Side-chain recognition between a helical minibinder and a VOC family protein

The chemical problem at this site is to fit helices against strands and loops that display aromatic and aliphatic side chains, interspersed with charges and backbone polar groups. Covering the nonpolar surface releases water, but any polar group buried along with it needs a new partner. The target is a VOC family protein from Gammaproteobacteria, possibly a single domain of it, and the binder has 68 residues.

Target sequence: MKAGIHYAFHHFGIPLQDGTPEGSFSEKAGMYTADNPGKFRVQWHRFTHDSPLHPLLKTVPHVAFKVNSLSAAIEGEEIILGPYEPIDGYRVAVINDAGVPIELIENDIVR

Starting binder: MARRRRFRELTEREFERVFREFERFMDRYGDRLDTDEGAEALLAFFRKYADEEAGLAAVIERYGRRHR

Structure prediction before any mutation:
């Protein structure tokens, strides 16, 4: 945890090897994402055979946090995806924290 | 051919232990995960089970199904 950076839980990301792909598809990532509509936010990810994503993202669960500054949060970290803007005003990166993939999210919704 | 990182499967007893630990963690911190304290505790939980990543995935998947 970096000084001056706030982290708020956003979701768990669970890579699945079996079953029928469900949810929204990212062609660039070769990944399907389905959401859990319950109070504990879980995203289930399934991957195409040729998905270019880092192996950690395809095999290891990740935790995602909303942060008040993405650029500050990723400084000095091993970046394994992004930074990129999948939706306008919604910036994302994933870092490798000693074998744990951590997704970091900054959005412009609140000042 | 490059070696892949091997992920150890959990025995049934190990799965139940980690699942109960995750349930306890979520009972304690689940309603404050949007605070720095809760976020740090969640990261510490993930780091604790870093060598059991495949088992942790299964635990979280089962937890997510039960708490839809």

The verdicts on binding rest on predicted structures, and both are computed rather than measured.

At the start, the binder's first helix lies against target Phe12 and Phe40. Its second covers a patch including target Phe9, Val63, Phe65 and Ile102, and its third runs past target Ile14, Val60 and Pro61. All substitutions are in the binder, and each trial is made on, and compared with, the working design, the best found so far.

1. F25L replaces Phe25, a residue of the first helix with no steady target contact. Predicted binding rises, and the substitution is carried forward. Leu25 has no steady contact either, while binder Leu42 loses its contact with target Val63. The contacts do not explain the gain; a change in the binder's internal packing is one possibility.

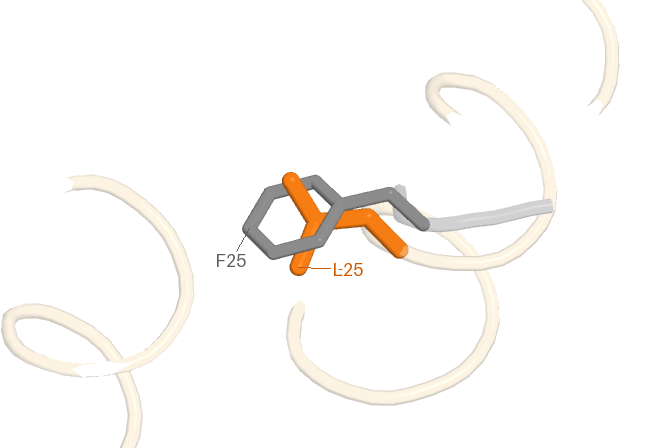
The F25L site, with no target residue near enough to draw; in the close-ups, old side chains are gray, new ones orange and target residues blue. Here and below, any dashes link polar atoms that lie close in one sampled model; a bond that most other predictions lack is treated as absent in the text.

2. D34I+R65F alters loop residue Asp34, which grazes target Tyr7, Ala8 and Phe9, and third-helix Arg65, which has no steady target contact. The pair leaves the modelled hold on the target far looser and is discarded. No reliable binding mode emerges. Two charges have become nonpolar groups, perhaps in places that face water, but neither can be blamed individually.

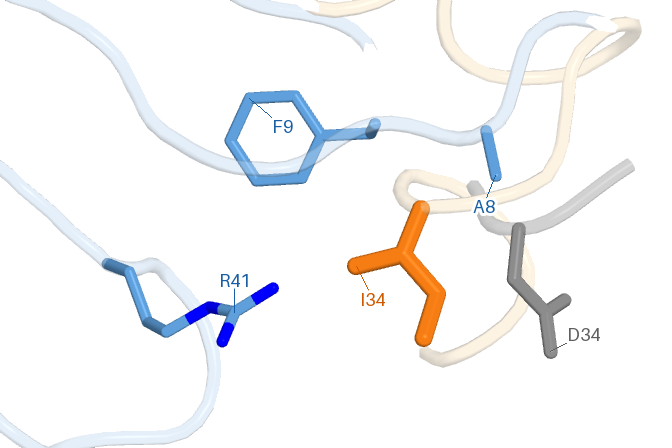
D34I, overlaid on the earlier pose, with target Ala8, Phe9 and Arg41.

3. F46R changes Phe46 of the second helix, whose ring rests against target Phe12, Pro61, His62, Val63 and Val100. For predicted binding the substitution is beneficial, and it joins the working design. Arg46 keeps only the Val100 packing but adds a hydrogen bond to the backbone of target Pro61. Arginine carries hydrogen-bond donors at the end of an aliphatic stem, so it probably satisfies a carbonyl that a phenyl ring can only cover.

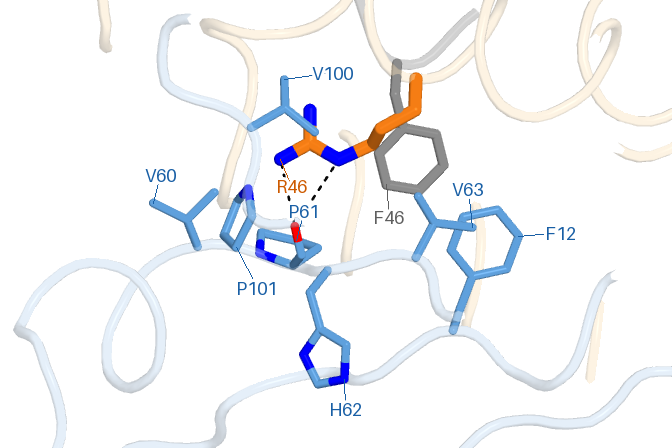
F46R among target Phe12, Pro61, His62, Val63 and Val100.

4. L42F+L43K alters neighbors on the second helix: Leu42 touches target Phe9 and Phe12, and Leu43 touches target Met1 and Ile102. It seems from the prediction that this variant binds far less strongly than the working design, and it is set aside. Its placement on the target is uncertain. The larger ring may crowd the target's aromatics, or the lysine may bring an unpaired charge to a nonpolar patch.

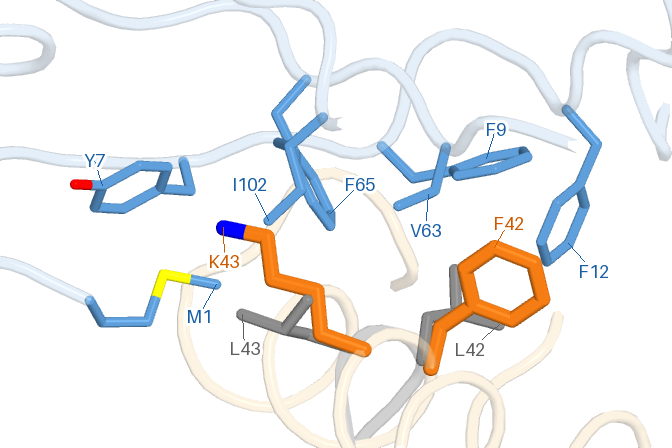
L42F+L43K, overlaid on the earlier pose, with target Met1, Phe9, Phe12 and Ile102.

5. E53Q+Y63M changes third-helix residues Glu53, which lies against target Val60 and Pro61, and Tyr63, which lies against target Phe40. With this pair, the computed affinity rises, and both are kept. Gln53 retains Val60 and hydrogen-bonds to the backbone of target Gly99, while Met63 still meets Phe40. Binder Met26 and Asp27 gain packing and a salt bridge, respectively, with target Lys39, and binder Leu33 reaches target Arg41. An amide can donate a hydrogen bond where a carboxylate cannot, a plausible source of the gain, although the methionine may contribute too.

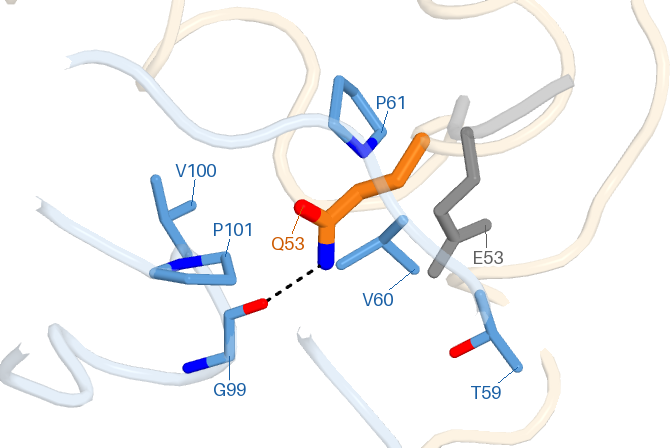
E53Q beside target Val60, Pro61 and Gly99.

6. E40Q+I60V alters Glu40, on the second helix beside target Met1, and Ile60, on the third against target Phe12, Ile14 and Val42. The variant probably binds far worse, by prediction, and is dropped. Both new residues keep the same partners, but binder Met26, Asp34 and Leu43 lose their links to target Lys39, Arg41 and Ile102, respectively. Valine, one carbon shorter, may underfill its niche, though the lost charge could also matter.

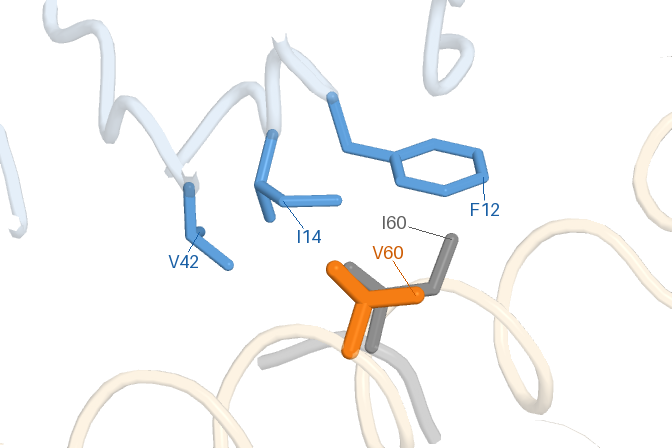
I60V against target Phe12, Ile14 and Val42.

7. Q53F+G64Y replaces two third-helix residues. Gln53 touches target Val60 and bonds to the Gly99 backbone, and Gly64 makes a backbone hydrogen bond to target Asn36. Given this pair, predicted binding drops steeply, and the working design stands. The complex has no dependable arrangement. Phenylalanine cannot make the amide's hydrogen bond, and tyrosine may not fit where glycine approaches so closely; either could be responsible.

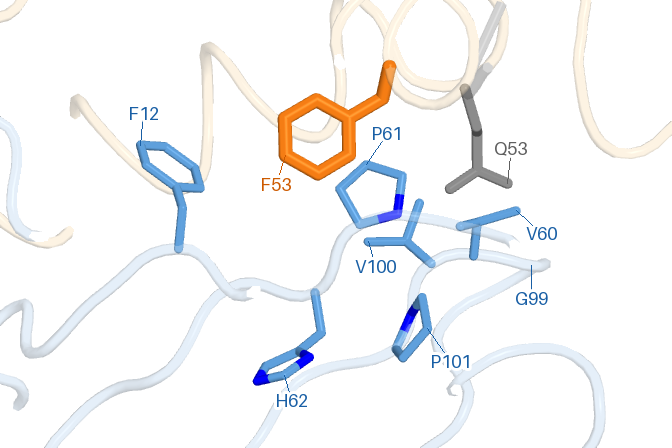
Q53F, overlaid on the earlier pose, with target Val60, Pro61 and Gly99.

8. A57L enlarges Ala57, whose methyl group on the third helix meets target Pro61. This leaves the predicted hold much looser and is not retained. The binder no longer settles convincingly on the target. With only one substitution involved, the likely reading is steric: the helix passes too near the proline to admit three more carbons.

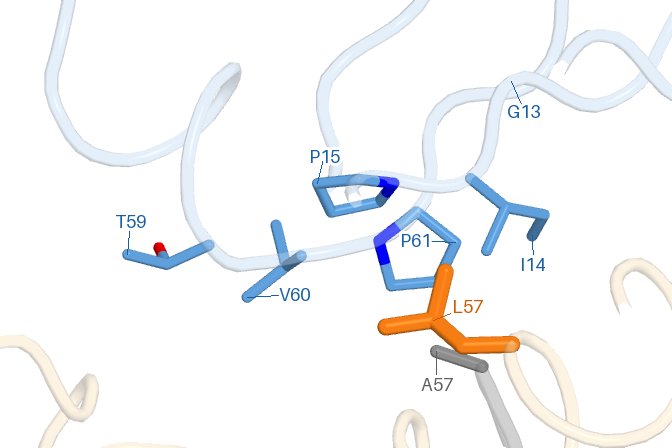
A57L, overlaid on the earlier pose, with target Ile14, Val60 and Pro61.

9. L43I+M63I changes second-helix Leu43, which contacts target Met1, Phe65 and Ile102, and third-helix Met63, which contacts target Phe40. For modelled binding the pair is strongly detrimental, and neither is kept. Ile43 no longer reaches Ile102, while Ile63 stays on Phe40. Binder Asp36 and Leu42 gain contacts, but Met26, Leu33 and Asp34 lose theirs with target Lys39 or Arg41. Both sites remain nonpolar, which points to shape: isoleucine branches near the backbone and may fit one or both less well.

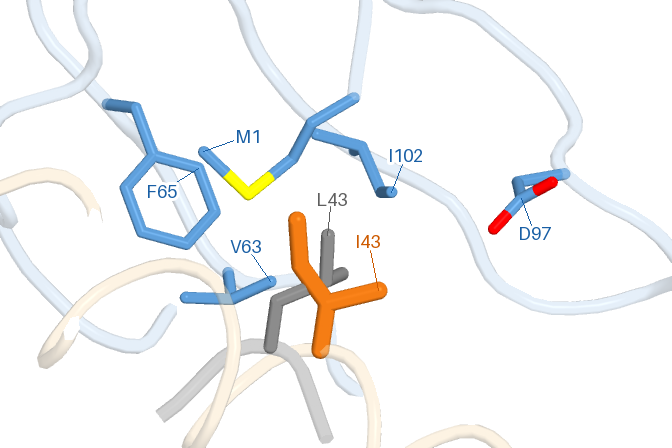
L43I with target Met1, Phe65 and Ile102.

10. F7D+D36Y alters loop residue Phe7, which touches target Val60, and second-helix Asp36, which packs and hydrogen-bonds with target His6 and also bonds to the backbone of target Tyr7. It seems that this variant is predicted to bind far more strongly, and it becomes the working design. Asp7 has no steady contact, and Tyr36 lies on target Met1. Binder Asp34 gains a backbone hydrogen bond to His6, Ala39 reaches Met1, and Phe45 meets target Phe12. Lost are the pairings of binder Asp34, Ala39 and Leu43 with target Arg41, Ala8 and Met1, respectively. Aromatic rings pack well with methionine, which may help reseat this end of the helix, but the effects of the two substitutions cannot be separated.

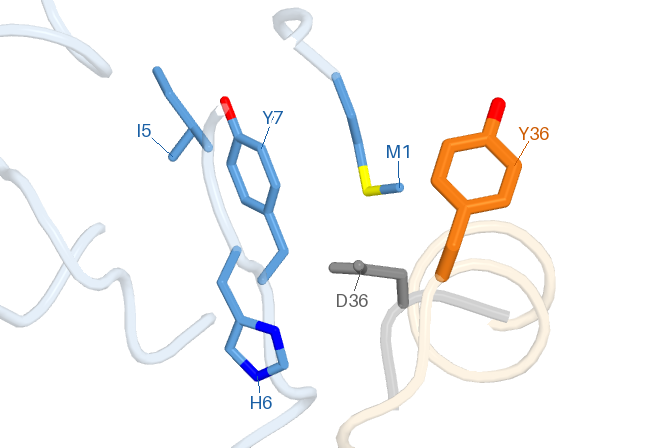
D36Y near target Met1, His6 and Tyr7.

11. L33A shortens loop residue Leu33, which packs against target Phe9 and Arg41 and shares a backbone-to-backbone hydrogen bond with Phe9. With it, the predicted affinity falls sharply, so leucine stays. Ala33 preserves the bond and some Phe9 contact but misses Arg41. Binder Ala39, Phe45 and Glu61 also part from target Met1, Phe12 and Leu16, respectively. The backbone bond alone appears insufficient, and leucine's bulk may steady the wider interface.

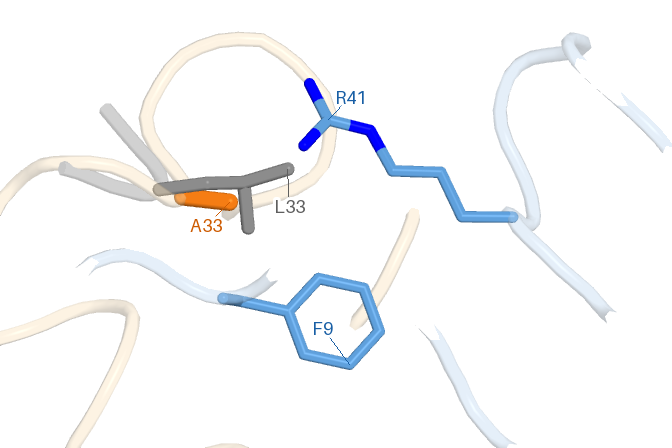
L33A beside target Phe9 and Arg41.

12. E12R+M63Y reverses the charge of first-helix Glu12, which has no steady target contact, and restores tyrosine in place of Met63, which touches target Phe40. The variant is expected to bind much worse and is rejected. No trustworthy pose is found. Earlier designs accommodated Tyr63, so suspicion falls on the charge reversal, although the ring may suit the present interface less well.

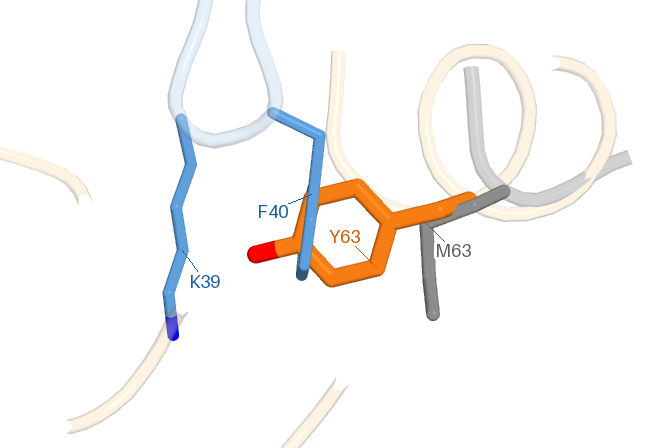
M63Y, overlaid on the earlier pose, with target Lys39 and Phe40.

13. R68I replaces the binder's last residue, Arg68, which lies against target Trp44. Given this substitution, computed binding drops a long way, and arginine is retained. The variant has no well-defined position on the target. A guanidinium group can stack on an indole in a cation–π interaction while remaining partly hydrated, and the short, nonpolar isoleucine presumably offers no equivalent.

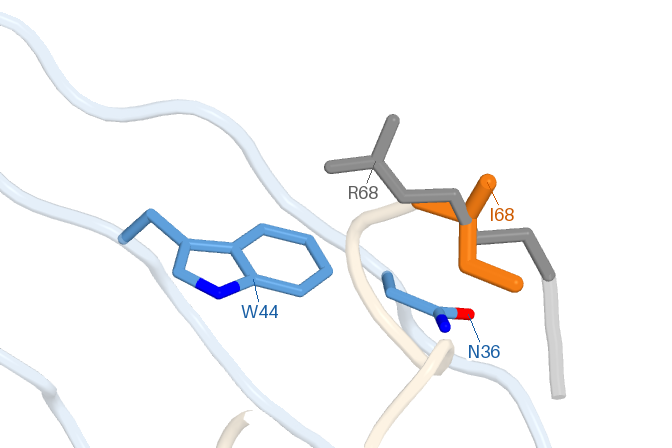
R68I, overlaid on the earlier pose, with target Asn36 and Trp44.

14. L33F+E40S changes Leu33, the loop residue against target Phe9 and Arg41, and second-helix Glu40, which only brushes target Met1. The pair leaves the modelled hold far looser and is not adopted. The binder takes a different pose, with Phe33 on target Val110 and Ser40 just grazing target Ile87. The backbone bond to Phe9 is gone. Together with L33A, this suggests that position 33 needs a side chain of leucine's size, although serine may share the blame.

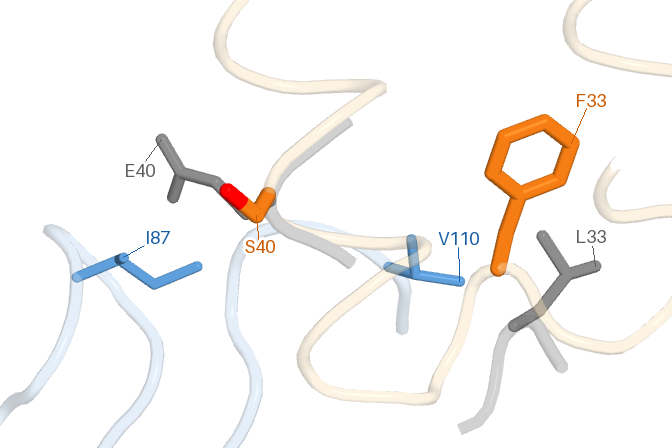
L33F+E40S with target Ile87 and Val110, the earlier binder overlaid on the new pose.

15. R46F restores the original ring in place of second-helix Arg46, which now touches target Phe12, Pro61, Val63 and Val100 and bonds to the Pro61 backbone. For predicted binding this is highly detrimental, and Arg46 remains. The pose shifts, and Phe46 packs against target Phe12, Ile14 and Pro61 without the hydrogen bond. Binder Asp27, Leu43 and Phe45 lose target Lys39, Phe65 and Phe12, respectively. Arginine is thus preferred in two backgrounds, possibly because its directional bond helps locate the helix.

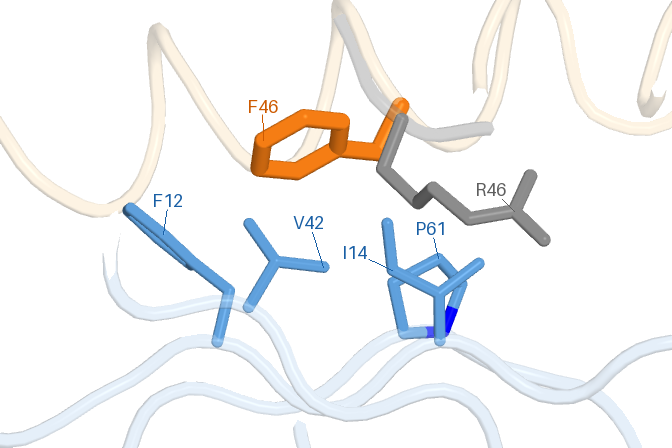
R46F with target Phe12, Ile14 and Pro61, the earlier binder overlaid on the new pose.

16. E61R reverses the charge of third-helix Glu61, which rests against target Leu16. It seems that this variant binds far less strongly in the model, and the working design is unchanged. Its docking is too uncertain to interpret. One nonpolar contact does not explain so large an effect, though added positive charge near binder Arg65 and Arg68 might unsettle the helix.

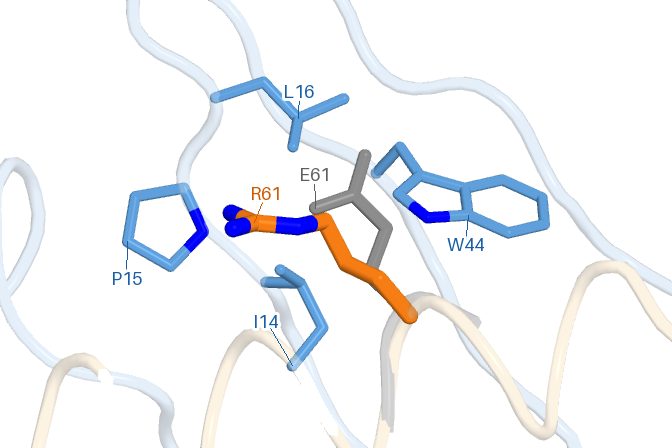
E61R near target Ile14, Leu16 and Trp44.

The best design overall is that of trial 10, carrying F7D+F25L+D36Y+F46R+E53Q+Y63M. Its interface is modelled with confidence, and it is predicted to bind far better than the starting design.

Final binder: MARRRRDRELTEREFERVFREFERLMDRYGDRLDTYEGAEALLAFRRKYADEQAGLAAVIERMGRRHR

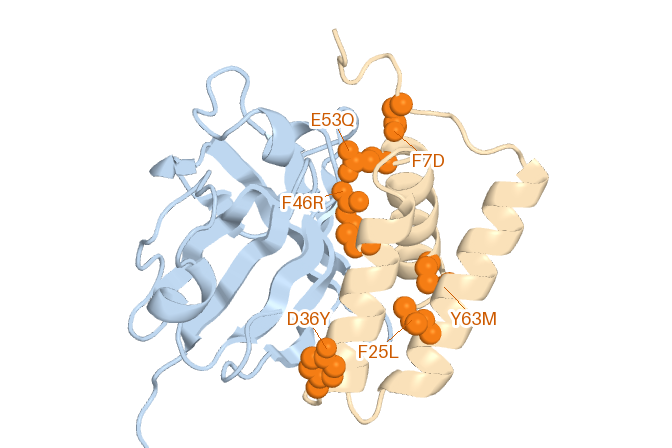
The final complex, with the target pale blue, the binder pale orange and the side chains that differ from the start as orange spheres.

For this target, the predictions favor closely fitted nonpolar packing with a few well-placed polar groups. Target Phe12 is the hub, met by binder Phe22, Leu42, Phe45, Arg46 and Ile60. The clearest preferences, each from a single substitution, are these binder residues: arginine at 46 to bond with the target's Pro61 backbone, small alanine at 57 beside that proline, leucine at 33 against target Phe9 and Arg41, arginine at 68 on target Trp44, glutamate over arginine at 61, and leucine over phenylalanine at 25.

Paired substitutions give weaker support to leucines at binder positions 42 and 43, isoleucine at 60, glutamine at 53, methionine at 63, glycine at 64, and tyrosine at 36 together with aspartate at 7. The final model also has salt bridges from binder Asp27 and Arg47 to target Lys39 and Asp97, respectively, neither tested directly. The predictions argue against adding bulk where the third helix runs close, trimming fitted aliphatic side chains, reversing the binder's acidic residues, and assuming that a nonpolar neighborhood always calls for a nonpolar residue.